Client: My target is a bacterial helix-turn-helix XRE domain protein. Where does my antibody Fv sit on it?

Target sequence: MSGIRSPKELGEALRQKRKAKGLTQTAAGKPVNLVQSKISQIENGTLAIELSTLFRLLAALDLELVVQPRQKHEIKGDEW

Starting Fv: VH: QITLKESGPTLVKPTQTLTLTCTVSGFSLTDYDVHWIRQPPGKALEWLGVIDDDGDKAYNAAFMSRLTITKDNSKNQVVLTMNNMDPVDTATYYCARTHDDDATLRYWGQGTLVTVSS VL: DIQMTQSPSSLSASVGDRVTITCKASQDIIDILAWYQQKPGKAPKLLIYDASTRETGVPDRFSGSGYGTDFTFTISSLQPEDIATYFCQQYYSARHTFGQGTKLEIK

Predicted complex (target, then binder):
């Protein structure tokens, strides 16, 4: 499973989780005091948000962040 | 000025497929969700479905097997297709756009009455 | 799906009366509820969203309240032009649902 590498990829993951929960953007924003238009912008990757806001939204959607080493391309290996 | 207008046949025979077009103006379909709602004469509003800004859809469970919503962003058109029409499907059909701040339906078309009869 | 139960299904009142309509959701929808007015032959018009926020241009005699499952729509002093059918609608779920409507008539 590859990691999320951009705001657009994060936004899409949030969108998919919200849709899996059957929620409107309005409903997803209520626990975190974000209006529908802000949720839409976050899901499209077009809004800069504070880290605190991101973590509240992740919590509201039953998500967490895992920080891991960036996965490199497959290395054929120089055995030297 | 934001407008929506439903167009298509006003008379459909039982078993035929209904195709209605919602033509929008004053906003981009890439920015807003568009919903379809119907109302049988003298009865309550029935939500049919939605196509969102990304083109994803959600449908009323009672209609999922015969309902399709599509759009063409460049033509400003949202299309409702409903297969296997029956006289009980006689209704006024509306398209509507969401509010700027909320998922409520702020802007409605005038509606088009579709009659299903032999 | 979330069922919306609206009461009463019809009512008659005199000009100047306070009118109250209720709507009950089958599950908690927070405040994610709208009220619409529909006059004969016309499309519905949004009056109230977020349970209590009046849409632009809506007279202040129209108000809404509620949270969770129980919601109230009030016309503080009924006017002749308020003859219409009123609907509630939840939009908490992507699958929106409407109440069955309340027909309001003037005595």
């Amino acid at each position: 499973m590859s990691g999320i590498r951009s705001p657009k990829e994060l936004g899409e993951a949030l969108r998919q989780k919200r849709k899996a929960k059957g929620l409107t953007q309005t409903a997803a924003g209520k626990p975190v005091n974000l209006v529908q238009s802000k949720i839409s912008q976050i899901e499209n990757g077009t809004l800069a948000i504070e880290l605190s806001t991101l973590f509240r939204l992740l919590a509201a959607l039953d998500l967490e962040l895992v920080v891991q080493p960036r996965q490199k391309h497959e290395i054929k290996g120089d055995e030297w | 000025q934001i407008t929506l207008k439903e167009s298509g046949p006003t008379l459909v025979k039982p078993t035929q497929t209904l195709t209605l077009t919602c033509t929008v103006s004053g906003f981009s379909l890439t920015d807003y969700d568009v919903h379809w709602i119907r109302q049988p004469p003298g009865k309550a509003l029935e939500w049919l479905g939605v196509i969102d800004d990304d083109g994803d859809k959600a449908y009323n469970a009672a209609f999922m097997s015969r309902l399709t919503i599509t759009k063409d962003n460049s033509k400003n058109q949202v299309v409702l297709t409903m297969n296997n029409m029956d006289p009980v499907d006689t209704a006024t059909y509306y398209c509507a756009r969401t509010h700027d701040d909320d998922a409520t339906l702020r802007y409605w078309g005038q509606g088009t009455l579709v009659t299903v009869s032999s | 799906d979330i069922q919306m139960t609206q009461s009463p299904s019809s009512l008659s009142a005199s000009v100047g009366d306070r009118v109250t309509i209720t709507c009950k959701a089958s599950q908690d929808i927070i405040d994610i509820l709208a009220w619409y007015q529909q006059k004969p032959g016309k499309a519905p018009k949004l009056l109230i969203y977020d349970a209590s926020t009046r849409e632009t241009g809506v007279p202040d005699r129209f108000s809404g309240s509620g949270y969770g499952t129980d919601f109230t729509f009030t016309i503080s002093s009924l006017q002749p032009e308020d003859i219409a059918t009123y609907f509630c609608q939840q939009y908490y779920s992507a699958r929106h649902t409407f109440g069955q409507g309340t027909k309001l008539e003037i005595k």

Consultant: On a patch of helices and loops that includes the basic R15, K19 and K30 and the stretch from G22 to A27. The structures and binding outcomes here all come from prediction, and none is measured. Target residues have no prefix, while H: and L: mark the antibody's heavy and light chains, each numbered sequentially. Each step is compared with the reference, the best design so far.

Client: What does the substitution H:D102->S do?

Consultant: H:D102, in CDR-H3, only grazes T26 and Q36. The variant is expected to be a stronger binder and becomes the reference. Serine grazes the same pair, so contacts don't explain the gain. It may help to shed an unpaired charge from a loop crowded with aspartates.

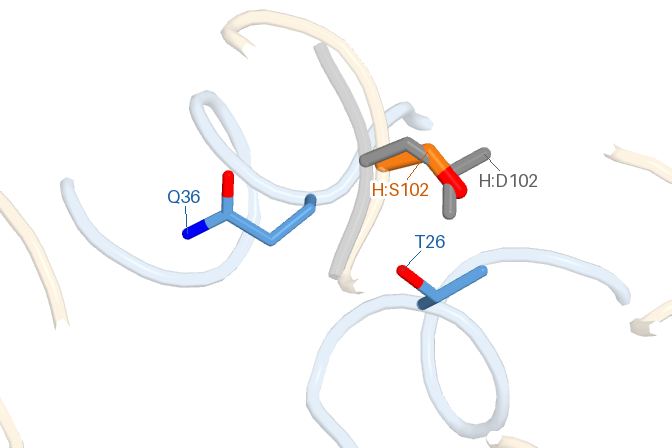
H:D102->S beside T26 and Q36, with the old side chain gray, the new one orange and target residues blue. Throughout, dashed lines are the polar contacts of just the one model drawn; a bond that most other predictions lack is treated as absent in the text.

Client: How about L:D50->R?

Consultant: L:D50, in CDR-L2, forms a salt bridge with K30. With arginine, the Fv is expected to be a much weaker binder, so aspartate stays. The model cannot place this variant reliably, but a positive charge facing the lysine would plausibly turn attraction into repulsion.

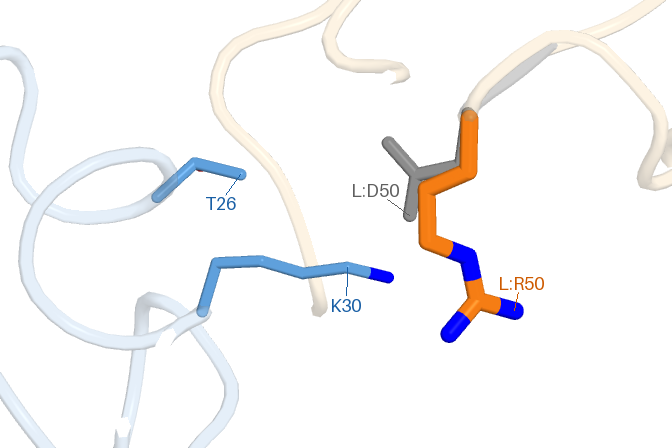
L:D50->R, shown with T26 and K30.

Client: And L:Y91->Q, in CDR-L3?

Consultant: L:Y91 rests against T26, and its backbone hydrogen-bonds to T24. This design is expected to be a weaker binder than the reference. Glutamine keeps the backbone bond but loses the T26 contact, which suggests that the ring supplies useful packing.

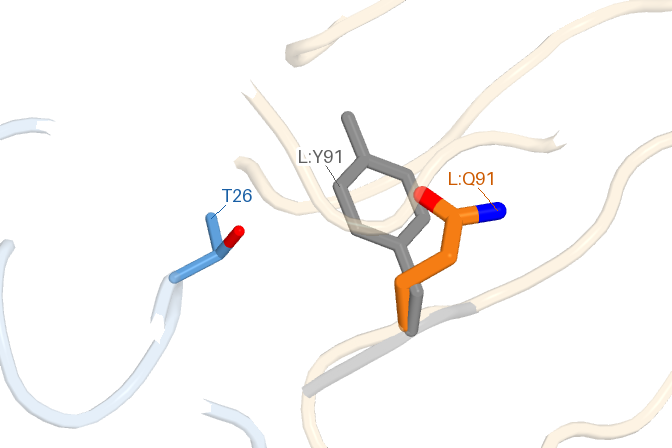
L:Y91->Q, shown with T26.

Client: What if that position takes an acid, L:Y91->E?

Consultant: This removes the same ring from T26, and the result is also expected to be a weaker binder. Only the backbone bond to T24 survives. Since amide and acid fare alike, the missing ring probably matters more than the charge.

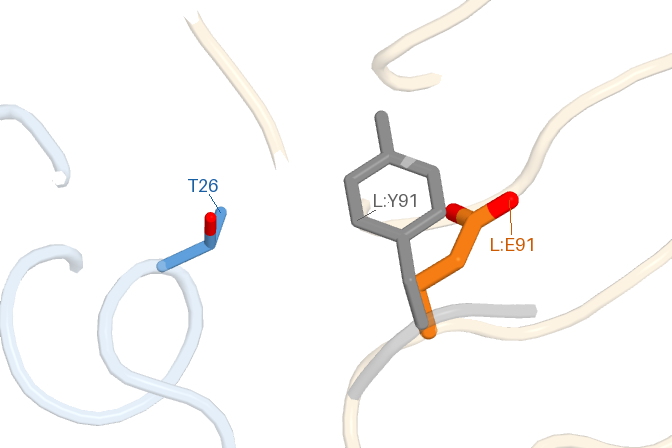
L:Y91->E next to T26.

Client: What happens with H:D100->L?

Consultant: H:D100, in CDR-H3, lies just within reach of Q36 and S37. The leucine version is expected to be a weaker binder and is set aside. Its contacts are equally faint and offer no explanation. Perhaps a greasy side chain suits this polar edge poorly.

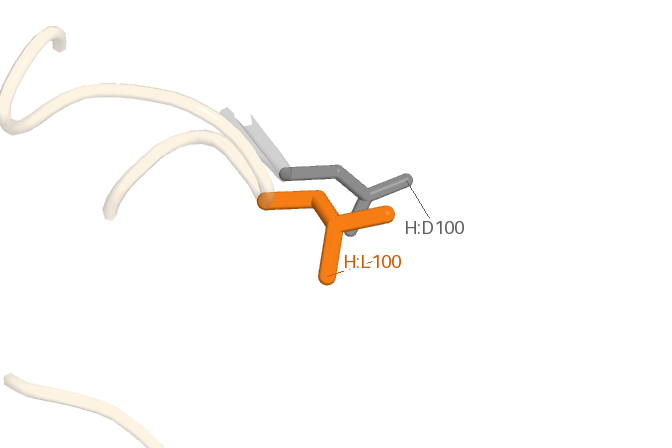
H:D100->L, with no target residue near enough to draw.

Client: Does L:Y92->F make a difference?

Consultant: L:Y92, in CDR-L3, lies against L23 and A27 while its backbone hydrogen-bonds with T24. Predicted binding is about the same, and the reference keeps tyrosine. Phenylalanine preserves all those contacts, so the hydroxyl looks dispensable.

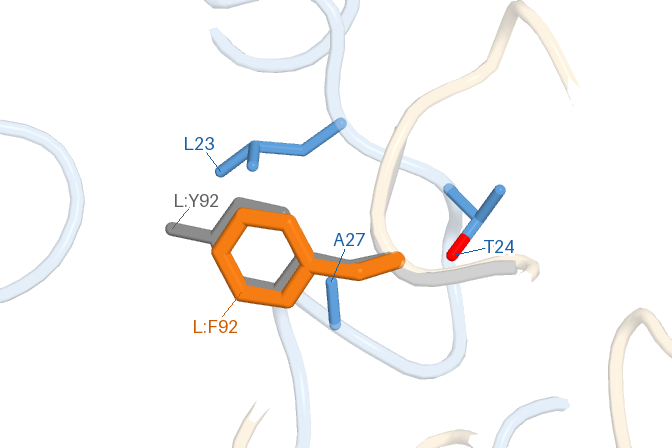
L:Y92->F among L23, T24 and A27.

Client: What about L:D50->W?

Consultant: Here the aspartate paired with K30 gives way to a large neutral ring. The variant is expected to be a far weaker binder, and no trustworthy bound arrangement emerges. Arginine and tryptophan both remove the acid and add bulk, so the lost salt bridge, crowding or both could be responsible.

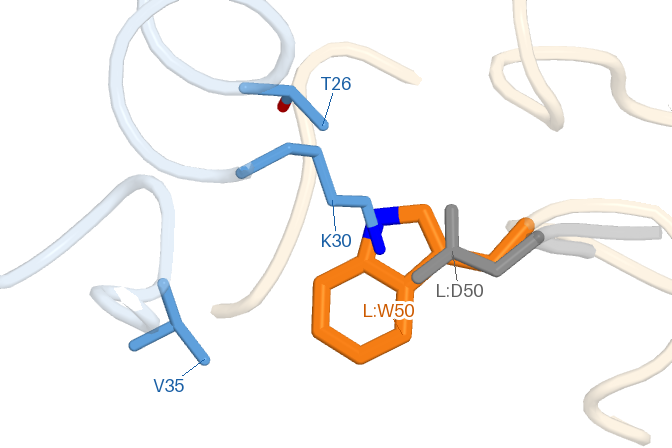
L:D50->W, shown with T26, K30 and V35.

Client: How does L:A94->R fare?

Consultant: L:A94, in CDR-L3, meets G22 through a hydrogen bond between backbones. With arginine the design is expected to be a stronger binder, so this joins H:D102->S in the reference. The bond persists, and the long side chain now lies along K19, G22, L23 and T24. That added packing apparently outweighs having a positive charge near R18 and K19.

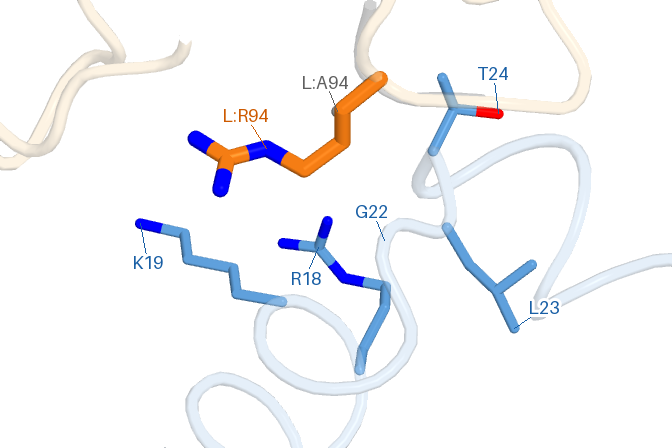
L:A94->R amid R18, K19, G22, L23 and T24.

Client: And nearby, L:H96->S?

Consultant: L:H96, also in CDR-L3, merely brushes T24. This variant is expected to be a comparable binder, and the reference stands. Serine makes no lasting contact with the target, suggesting that the histidine's touch contributes little.

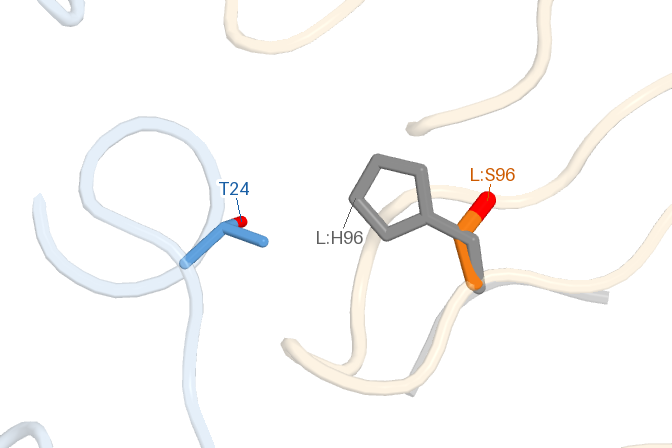
L:H96->S, shown with T24.

Client: What comes of L:Y92->H?

Consultant: The tyrosine covers L23 and A27 and bonds to T24 through its backbone. The histidine design is expected to be a weaker binder. It retains A27 and the backbone bonds but lets go of L23, probably because a smaller, more polar ring is a poorer partner for leucine.

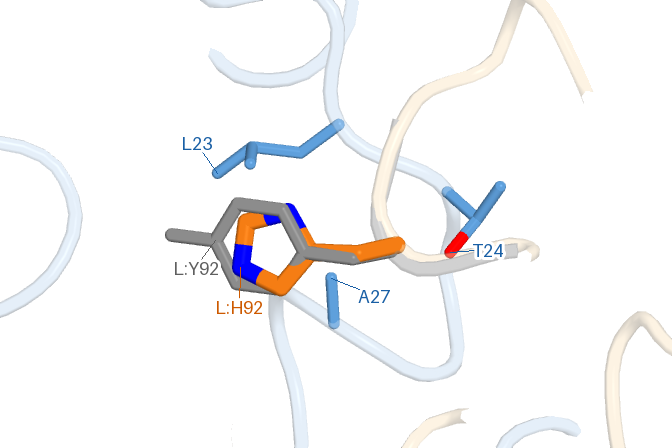
L:Y92->H with L23, T24 and A27.

Client: Back in CDR-H3, what does H:A103->V do?

Consultant: H:A103 sits against T24, with a hydrogen bond from its backbone to T26. The Fv with valine is expected to be a weaker binder, so alanine stays. Valine keeps both contacts and reaches Q36, while H:D53 in CDR-H2 loses its salt bridge to R15. A branched, nonpolar side chain may fit awkwardly among these polar residues.

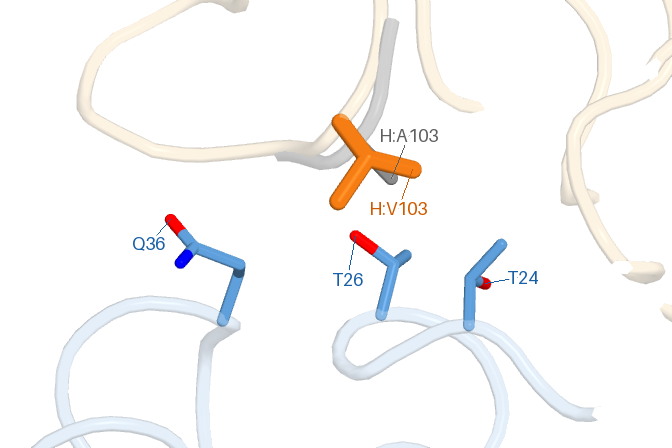
H:A103->V beside T24, T26 and Q36.

Client: And the substitution L:Y92->R?

Consultant: This step replaces the ring lying on L23 and A27 with a flexible, charged chain. The result is expected to be a much weaker binder. Like histidine, arginine keeps A27 and the T24 backbone bonds and loses L23, so contacts alone don't explain the larger drop. Its charge may be unwelcome at a hydrophobic spot on a basic surface.

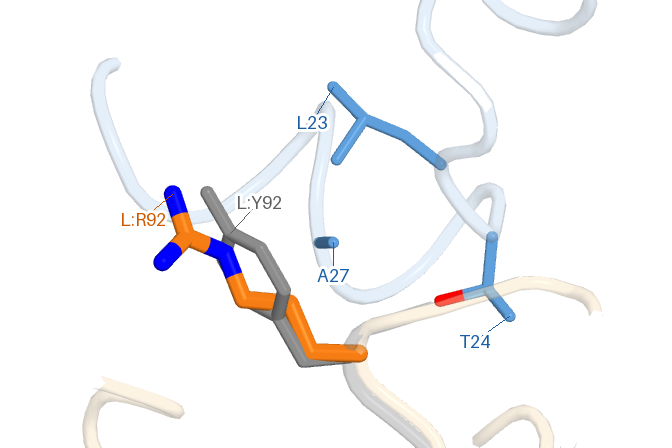
L:Y92->R, shown with L23, T24 and A27.

Client: Where does H:D100->E leave things?

Consultant: The aspartate only skims Q36 and S37. Expected binding is essentially unchanged, and the substitution is not carried forward. Glutamate skims the same pair, and neighboring H:D101 gains a hydrogen bond to S37 with no evident benefit. Taken with leucine, this suggests that polarity or charge matters here more than length.

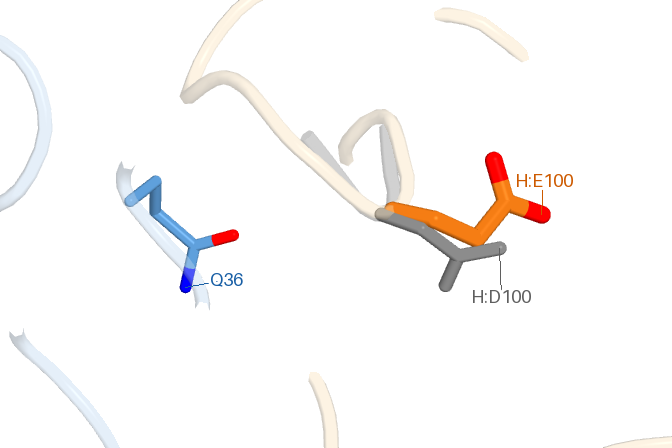
H:D100->E near Q36.

Client: What is the effect of H:A103->N?

Consultant: The alanine offers its contact with T24 and its backbone bond to T26. The asparagine design is expected to be a stronger binder and becomes the reference. It keeps both interactions, settles against T26, and adds hydrogen bonds to the T26 side chain and the backbone of Q25 and T26. Meanwhile H:D101 gains packing with V35 and a hydrogen bond to S37.

The bridge from H:D53 to R15 disappears, as it does with valine, so that loss cannot separate the two outcomes. The likelier difference is that an amide can satisfy polar groups that valine cannot.

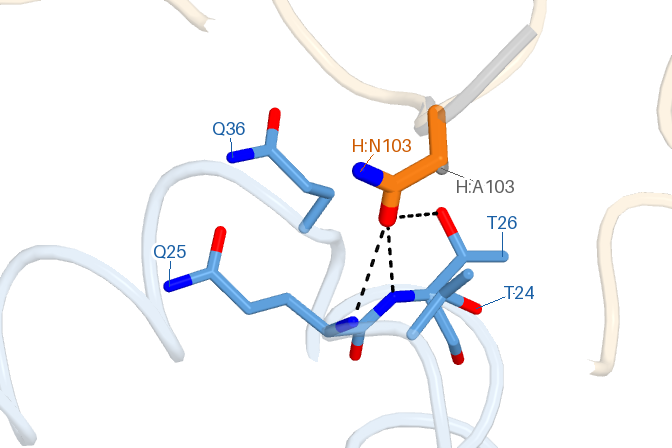
H:A103->N among T24, Q25, T26 and Q36.

Client: How about L:Y91->L?

Consultant: The tyrosine leans on T26, with its backbone bonded to T24. With leucine, the Fv is expected to be a far weaker binder, and the reference holds. The backbone bond remains and the T26 packing goes, so hydrophobicity alone seems no substitute for a flat ring. The contacts don't reveal why leucine fares worse than glutamine or glutamate.

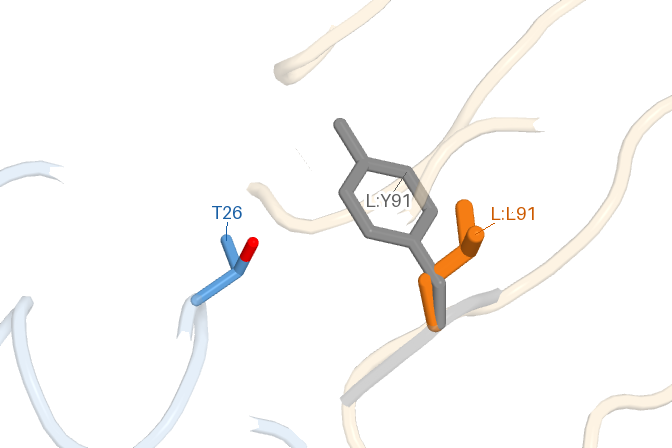
L:Y91->L, shown with T26.

Client: Which design comes out on top?

Consultant: The one carrying H:D102->S, H:A103->N and L:A94->R. It is expected to be a much stronger binder than the starting Fv, and its interface is modelled with confidence.

Its sequence: VH: QITLKESGPTLVKPTQTLTLTCTVSGFSLTDYDVHWIRQPPGKALEWLGVIDDDGDKAYNAAFMSRLTITKDNSKNQVVLTMNNMDPVDTATYYCARTHDDSNTLRYWGQGTLVTVSS VL: DIQMTQSPSSLSASVGDRVTITCKASQDIIDILAWYQQKPGKAPKLLIYDASTRETGVPDRFSGSGYGTDFTFTISSLQPEDIATYFCQQYYSRRHTFGQGTKLEIK

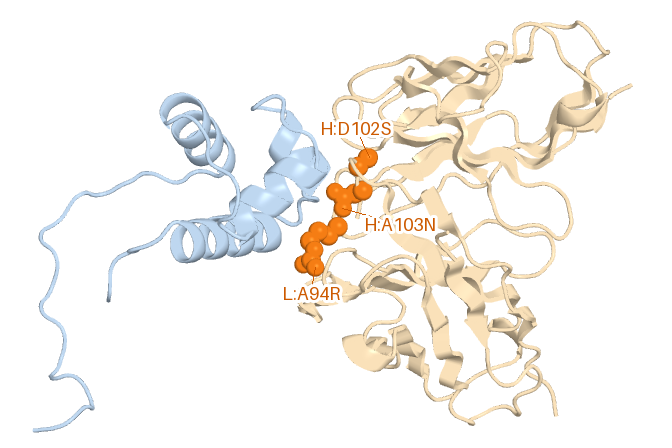
The whole final complex, with the target pale blue, the binder pale orange and side chains that differ from the start as orange spheres.

Client: So what does this target want from a binder?

Consultant: The predictions favor acids facing its basic residues. L:D31 and L:D50 pair with K30, while H:D52, H:D54 and H:D56 gather around K19, with H:D54 also reaching R15. Of these, only L:D50 is probed by substitution.

In the center, they favor aromatic rings: tyrosine at L:91 against T26, and tyrosine or phenylalanine at L:92 over L23 and A27. They also favor arginine's long reach at L:94, a hydrogen-bonding asparagine at H:103, a small neutral serine at H:102 and either acid at H:100.

They argue against bulky replacements for L:D50, losing the ring at L:91, histidine or arginine at L:92, and nonpolar branching such as leucine at H:100 or valine at H:103.